The target is an autophagy-related protein from flowering plants (Mesangiospermae).

Target sequence: MFFCEWLLRYLSRFCLLSKFFILISEKRQAEASRIREKYPDRIPVIVEKAERSAIPDIDKKKYLVPADLTVGQFVYVIRKRINLSAEKAIFMFVNNTLPPTASMMSTIYEAHRDEDGYLYMMYNGENTFGSSYDDMLVD

Starting binder sequence: SLVQRLMKELRRNFIFFPEYEQAKRELREIARKNPDDEEKIIDGFVDLIDRHFPNKEEAAEKYQFGEPFVILDPDKLPEQ

Predicted starting complex, target first:
């Protein structure tokens, strides 16, 4: 009889969590839609540092990039924002894959954009396939 | 993997919340303590979200997806 009460409380937590994520996702999608309408020639991009990377943190994570900007040009922008020393390498990843530097950002966006309308990218000082987190879990 | 999916959900939903970096650390610790125990990892994730967001409706109502965009000017970018 009262095991149903425990289950209902547990299910209530999952329902609240799901509703929470849905509400946040709807706001994120609405922003992406509005910004794509206002700037149709631009790609909304979110950038963060790879876990456990020694490369400097970035001050801004949210970018509108021209659709015909190349990946290599965007890497240069990120390099400048983190003030990376000229001798140090930087690599930009999308879905744990290193995109070709000559590819246009619009091509990357169409192939890898998130359901919320943003393109998520990660930068690292090492060209390791996968994140540092993934490397820790393997072997 | 489950942990990779949960990390992706943290990023998508919370990257611009002040709790994000701590929440990532906590999820990593939950995964380390419970290798291959998906039920405990999911329970820990739910507890983690509940601790950081005790009033989810209020947090969602006040949600702003982060900082203003940095709008890149194509005329001022390098050709390479």
């Amino acid at each position: 009889m009262f095991f149903c009460e425990w289950l209902l409380r547990y299910l209530s937590r999952f329902c609240l969590l799901s509703k929470f994520f849905i509400l946040i996702s709807e706001k994120r999608q609405a922003e992406a839609s509005r910004i794509r309408e206002k700037y149709p020639d631009r790609i909304p991009v979110i950038v963060e540092k790879a876990e456990r990377s020694a490369i400097p943190d970035i001050d801004k994570k949210k970018y509108l990039v021209p659709a015909d900007l190349t990946v290599g040009q965007f890497v240069y922008v990120i390099r400048k924002r983190i003030n990376l020393s000229a001798e140090k390498a930087i690599f930009m990843f999308v879905n744990n894959t290193l995109p070709p530097t000559a590819s246009m950002m619009s091509t990357i966006y169409e192939a890898h954009r998130d359901e919320d309308g943003y393109l998520y990218m990660m930068y690292n000082g090492e060209n390791t396939f996968g994140s540092s987190y993934d490397d820790m879990l393997v072997d | 993997s489950l942990v990779q999916r949960l990390m992706k959900e943290l990023r998508r939903n919370f990257i611009f919340f002040p709790e994000y970096e701590q929440a990532k650390r906590e999820l990593r610790e939950i995964a380390r303590k419970n290798p291959d125990d998906e039920e405990k990892i999911i329970d820990g994730f739910v507890d983690l979200i509940d601790r950081h967001f005790p009033n989810k409706e209020e947090a969602a109502e006040k949600y702003q997806f982060g900082e203003p965009f940095v709008i890149l000017d194509p005329d001022k970018l390098p050709e390479q």

All structures and shifts in binding described here are computed predictions, not laboratory measurements.

## Round 1

The starting minibinder is the first template, and it receives Glu9→His and Leu77→Pro. Glu9, in helix 1, only grazes target Phe21, while Leu77, in the tail, rests against target Pro66 and Leu69. Predicted binding is about the same, so the template stays. His9 meets target Phe21 and Pro77 loses the leucine's contacts, so a gain may offset a loss.

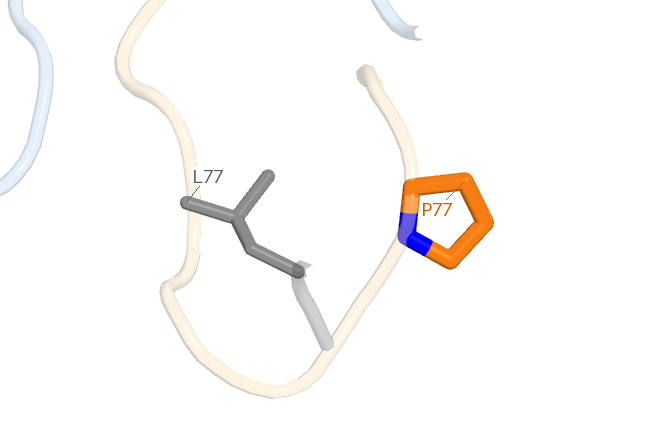
Leu77→Pro, with the old binder laid onto the new pose (old side chain gray, new orange); target residues, elsewhere blue, are too distant to be drawn. In every panel, a dashed line is a polar contact in that particular model; the text goes by what most predictions agree on, which may be fewer bonds.

## Round 2

Asp50→Gly removes a salt bridge from helix 3 to target Arg13, and Lys56→Glu reverses a helix 4 charge beside target Phe20. The variant is predicted to bind about as tightly and is set aside. Gly50 has no lasting contact, and Glu56 still lies against target Phe20. This salt bridge appears dispensable.

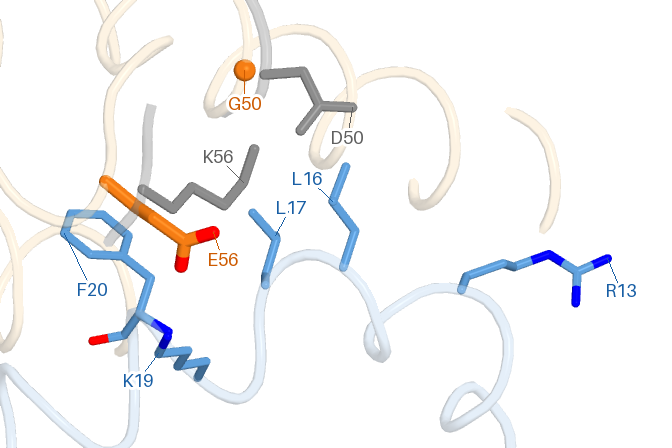
Lys56→Glu and Asp50→Gly, with target Arg13, Leu17 and Phe20.

## Round 3

The changes are Arg12→Trp in helix 1 and Asp47→Glu in helix 3. The old residues form salt bridges with target Asp114 and Arg13, respectively. Predicted binding is weaker, and both changes are dropped. Trp12 hydrogen-bonds to target Asp114, but Glu47 finds no steady partner, and binder Ile49 and Phe53 leave target Phe20. Either change could be responsible.

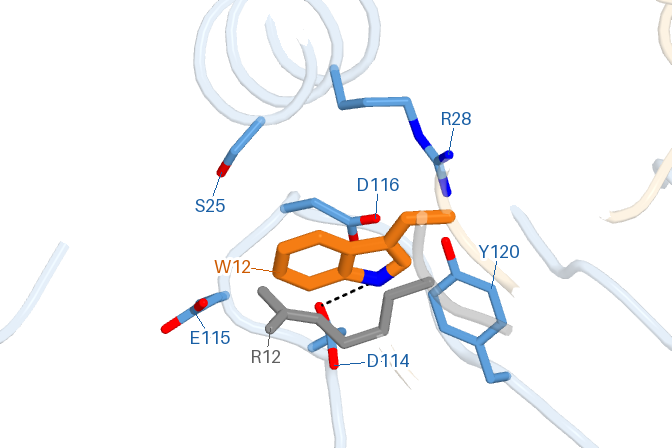
Arg12→Trp, with target Arg28, Asp114, Glu115 and Tyr120.

## Round 4

Leu77→Trp and Pro78→Met alter the tail, where Leu77 touches target Pro66 and Leu69, and Pro78 contacts target Gln73 and Tyr76. This design is predicted to bind more tightly and becomes the template.

Trp77 spreads across target Leu69, Gln73, Tyr76 and Val77. Met78 stays against target Tyr76, and the tail's backbone now hydrogen-bonds to target Lys80 and Arg81. The tail seems to fit better along this target helix, though neither change can be credited alone.

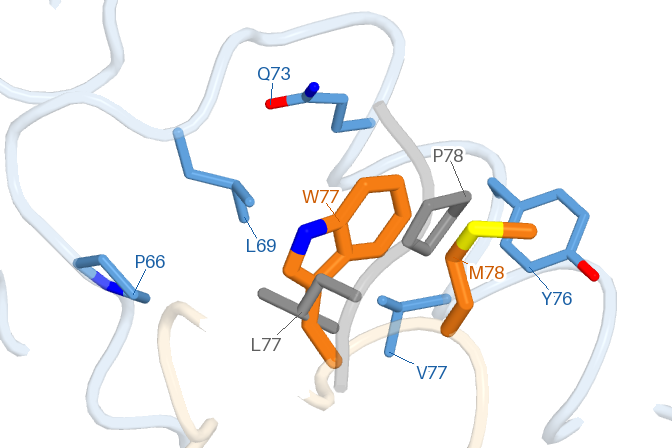
Leu77→Trp and Pro78→Met, with target Pro66, Leu69, Gln73, Tyr76 and Val77.

## Round 5

Glu9→Arg replaces a helix 1 residue that hardly reaches target Phe21. Predicted binding is essentially unchanged, and Glu9 stays. The arginine does lie against the ring, but that added contact apparently counts for little.

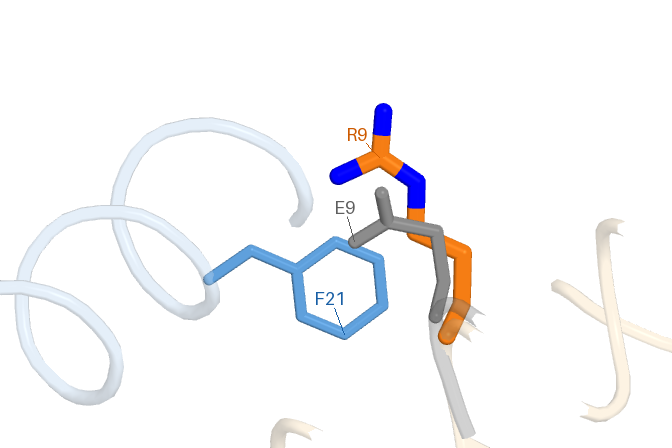
Glu9→Arg beside target Phe21.

## Round 6

Phe14→Asn in helix 1 comes with Arg32→Lys in helix 2. Binder Phe14 nestles against target Phe20, Phe21 and Ile24, whereas Arg32 just brushes target Val138. Predicted binding is far weaker, so the template is kept. Neither new residue holds a contact, and nearby binder Arg11, Arg12 and Phe16 lose interactions too. The likeliest cause is trading a ring on a hydrophobic patch for a small polar group.

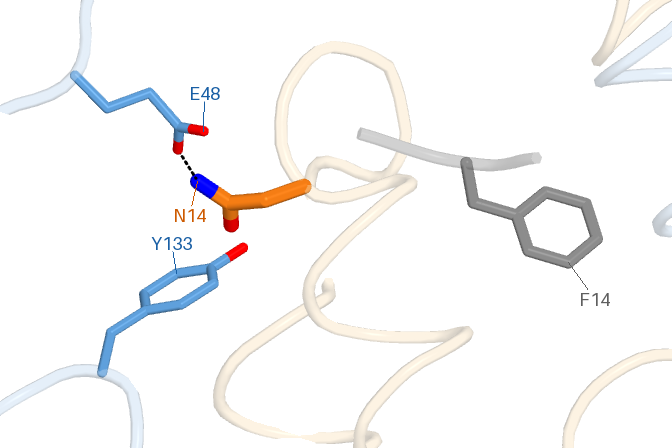
Phe14→Asn, with the old binder laid onto the new pose and target Glu48 and Tyr133 drawn.

## Round 7

Phe14→Ala and Trp77→Ile shrink two binder aromatics, the first on the patch around target Phe21 and the second on the patch around target Tyr76. The variant is predicted to bind more weakly and is discarded. Ala14 has no steady contact, and Ile77 retains only target Leu69. Lost hydrophobic packing is a plausible cause, and the parallel with round 6 points toward position 14 without isolating it.

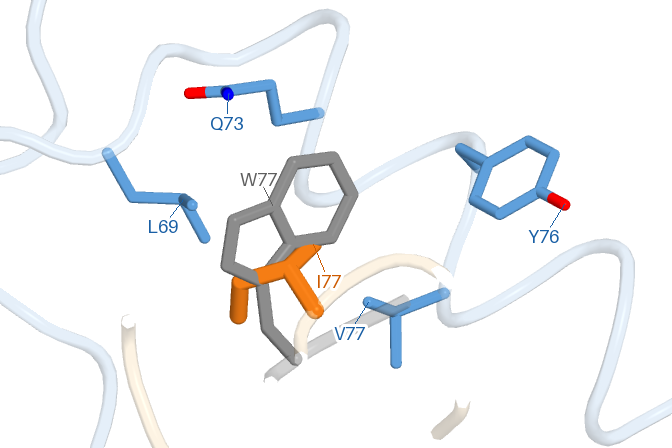
Trp77→Ile, with target Leu69, Gln73, Tyr76 and Val77.

## Round 8

This round pairs Lys56→Leu in helix 4 with Glu79→Asp in the tail. Lys56 lies on target Phe20, and Glu79 skims target Lys80. Predicted binding is stronger, and both changes enter the template.

Leu56 keeps the contact with target Phe20, Asp79 remains marginal, and binder Glu61 gains a salt bridge to target Lys27. Leucine may suit the aromatic neighbor better than charged lysine or glutamate, although a contribution from Asp79 cannot be excluded.

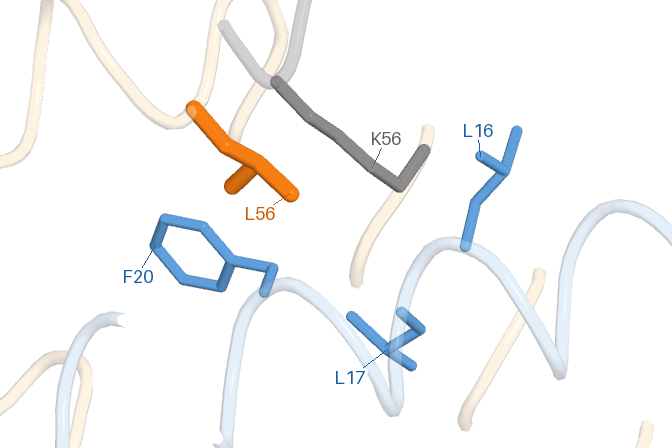
Lys56→Leu, with target Leu16, Leu17 and Phe20.

## Round 9

The single change Gln64→Trp enlarges a helix 4 residue that only brushes target Arg28 and Lys62. The result is predicted to bind more tightly and becomes the template.

Trp64 sits against target Arg28, Ile46, Lys62 and Tyr118, with a backbone hydrogen bond to that lysine. Here the gain belongs to one change. The broad indole ring probably fills space that glutamine leaves open, between hydrophobic residues and the long stems of charged ones.

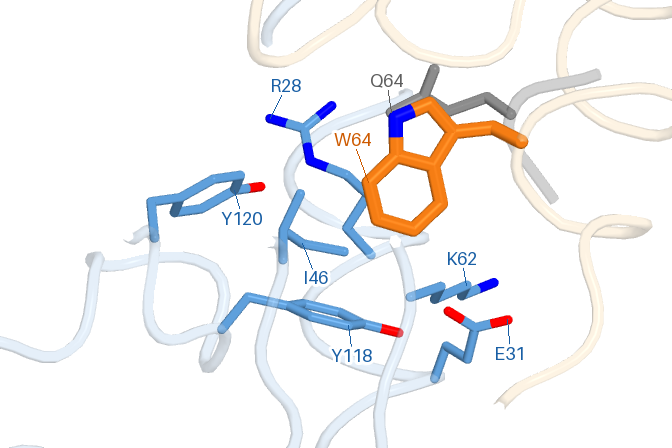
Gln64→Trp, with target Arg28, Ile46, Lys62 and Tyr118.

## Round 10

Next come binder Arg28→Val and Met78→Ile. The arginine, in helix 2, forms a salt bridge with target Glu51, and the methionine lies on target Tyr76. Predicted binding holds level, and neither change is adopted. Val28 touches target Met136 instead, perhaps compensating for the lost bridge, while Ile78 reproduces the methionine's contacts.

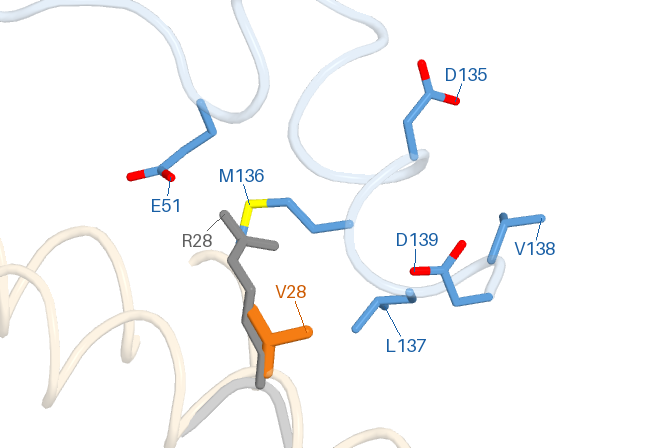
Binder Arg28→Val, with target Glu51 and Met136.

## Round 11

Binder Arg28→Met again removes a partner of target Glu51, while Leu56→Phe enlarges the residue on target Phe20. The design is predicted to bind much like the template, which stays. Met28 scarcely reaches the glutamate, and Phe56 contacts target Leu17, Phe20 and Phe21. The effects may cancel, or both may be small.

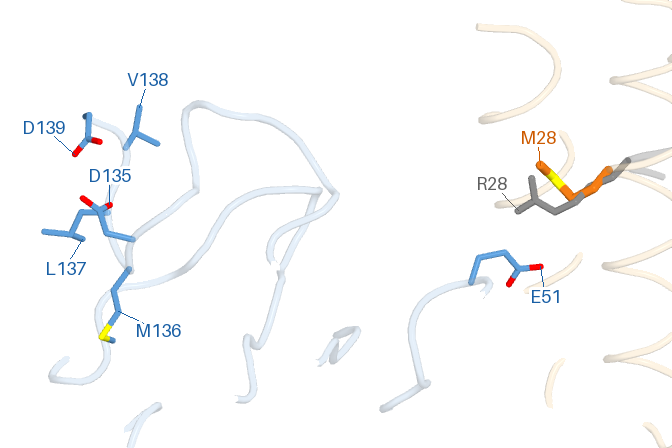
Binder Arg28→Met, with target Glu51 and Met136.

## Round 12

Glu21→Trp in helix 2 accompanies Ile71→Leu in the tail. Glu21 grazes target Lys61, and Ile71 rests on target Tyr39 and Leu64. The pair weakens predicted binding and is dropped. Trp21 reaches target Glu51, and Leu71 keeps its partners and adds target Arg42. These contacts do not explain the decline, though binder Ile15, Trp64 and Leu72 each lose some packing.

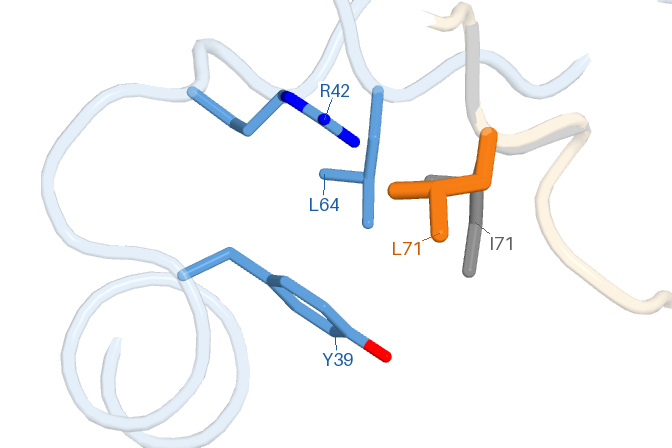
Ile71→Leu, with target Tyr39, Arg42 and Leu64.

## Round 13

Arg12→Met replaces a helix 1 residue that pairs with target Asp114, touches target Tyr120 and makes a backbone hydrogen bond to target Arg28. Predicted binding is comparable, so Arg12 stays. Met12 keeps only the tyrosine contact. The salt bridge therefore looks optional, and its loss alone is unlikely to explain round 3.

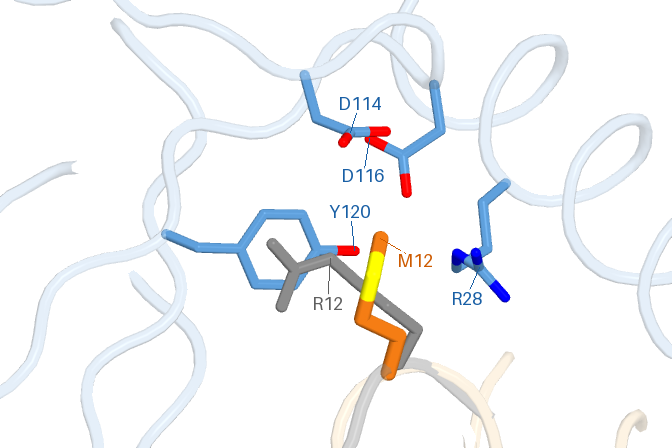
Arg12→Met, with target Arg28, Asp114 and Tyr120.

## Round 14

Phe16→Tyr adds a hydroxyl to a ring in the loop after helix 1, tucked against target Ile46, Lys61 and Lys62. The variant is predicted to bind far more weakly and is rejected. Tyr16 retains only target Lys61, and binder Tyr20 loses its hydrogen bond to target Glu48. The site probably lacks room or a polar partner for the hydroxyl, displacing the ring and its neighbors.

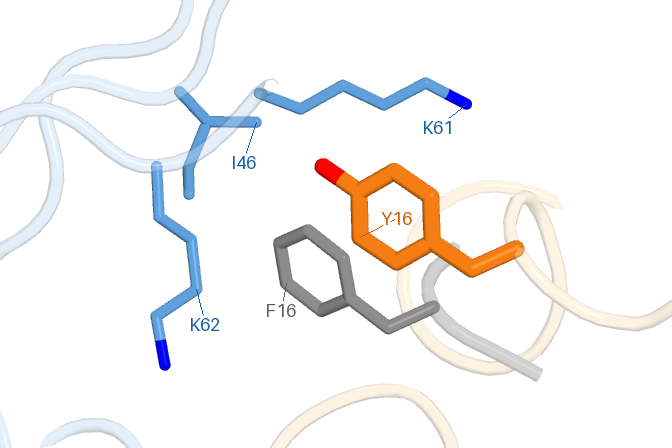
Phe16→Tyr, with target Ile46, Lys61 and Lys62.

## Round 15

Gln4→Asp alters a helix 1 position with no lasting target contact, and Glu61→Arg reverses the helix 4 charge paired with target Lys27. There is no clear shift in predicted binding, and the template stands. Neither new residue engages the target, suggesting another dispensable salt bridge.

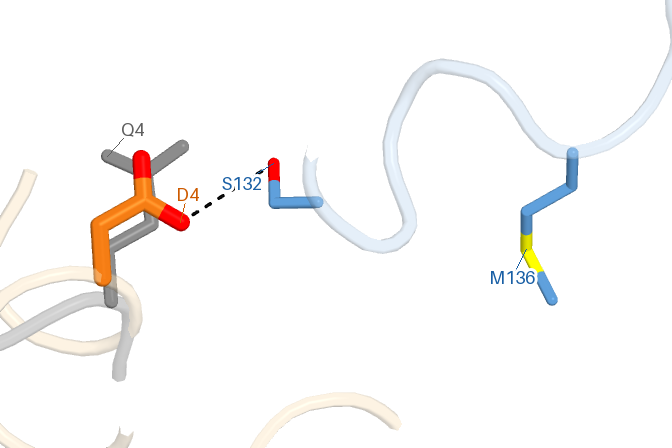
Gln4→Asp, with target Ser132 and Met136.

## Round 16

Glu39→Ile changes a helix 3 residue that leans on target Trp6. Predicted binding is about equal, and Glu39 is retained. Despite being hydrophobic, Ile39 makes no steady contact, so this position seems to contribute little.

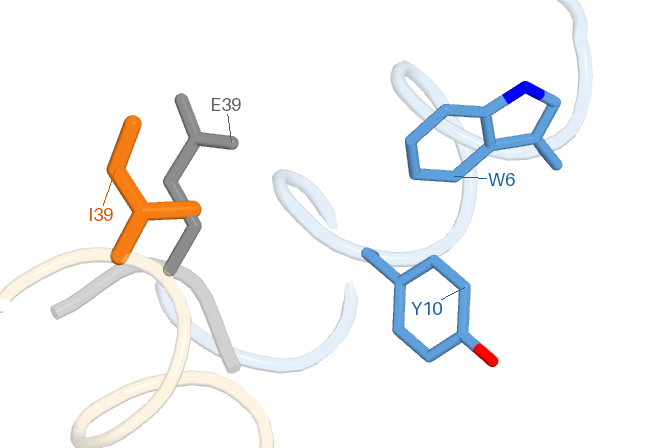
Glu39→Ile, with target Trp6 and Tyr10.

## Round 17

Ile71→Val and Trp77→Leu trim the tail. Ile71 touches target Tyr39 and Leu64, and Trp77 covers target Leu69, Gln73, Tyr76 and Val77. The variant is predicted to bind about as tightly and is not carried forward. Val71 keeps target Leu64, and Leu77 keeps target Leu69 and Gln73, which is apparently enough.

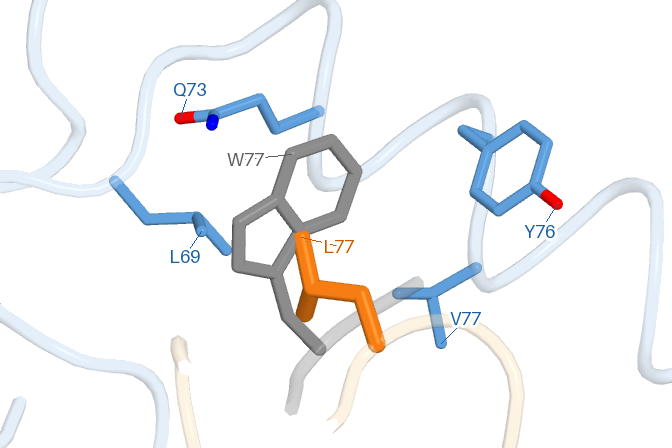
Trp77→Leu, with target Leu69, Gln73, Tyr76 and Val77.

## Round 18

Trp77→Leu now comes alone, removing the ring from the patch around target Tyr76. Predicted binding stays similar, and the template keeps Trp77. Leu77 contacts target Leu69, Tyr76 and Val77. Tryptophan thus seems unnecessary in this template, hinting that replacing binder Pro78 matters in round 4.

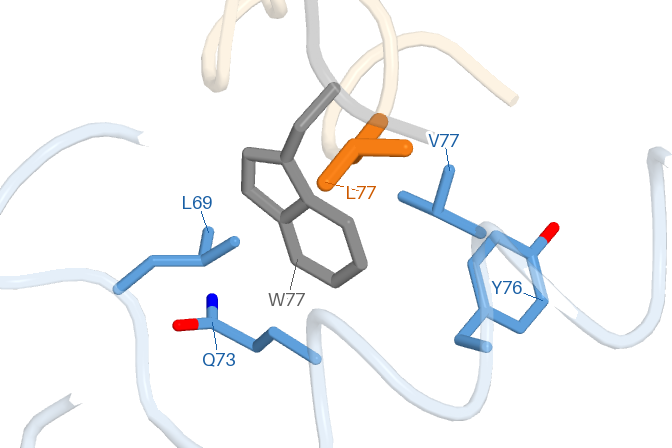
Trp77→Leu, shown against target Leu69, Gln73, Tyr76 and Val77.

## The resulting design

The best design carries Lys56→Leu, Gln64→Trp, Leu77→Trp, Pro78→Met and Glu79→Asp. Its predicted binding is far stronger than that of the starting binder, and its interface is modelled with confidence.

Final sequence: SLVQRLMKELRRNFIFFPEYEQAKRELREIARKNPDDEEKIIDGFVDLIDRHFPNLEEAAEKYWFGEPFVILDPDKWMDQ

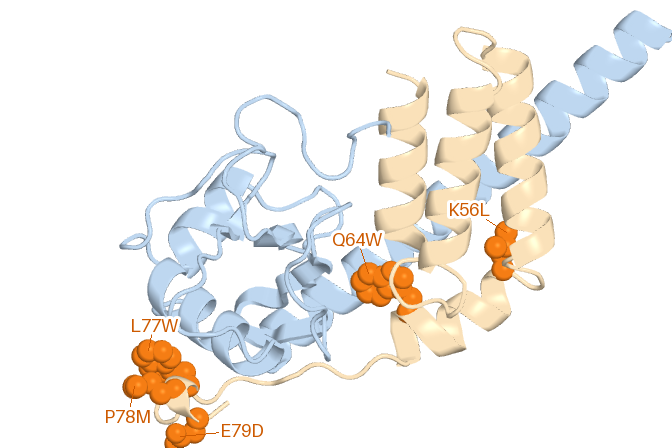
The final complex, with the target pale blue, the binder pale orange and the changed side chains as orange spheres.

## What the target wants

The predictions favor well-fitted aromatic rings on the binder: Trp64 and Phe16 around target Ile46 and Lys62, and probably Phe14 against target Phe21. They also appear to favor a hydrophobic residue at binder position 56, leucine or phenylalanine, on target Phe20. In the binder's tail, tryptophan or leucine at 77 and methionine or isoleucine at 78 suit the surface around target Tyr76. Binder Phe69, Val70 and Leu72 supply further packing and backbone hydrogen bonds along the strand around target Leu64, though no round tests them.

The salt bridges from binder positions 12, 28, 50 and 61 each look replaceable, and an extra contact at position 9 brings no predicted gain. The changes to avoid are a hydroxyl on binder Phe16 and, most likely, a small or polar residue at binder position 14. The pairs Arg12→Trp with Asp47→Glu and Glu21→Trp with Ile71→Leu are also disfavored in the predictions.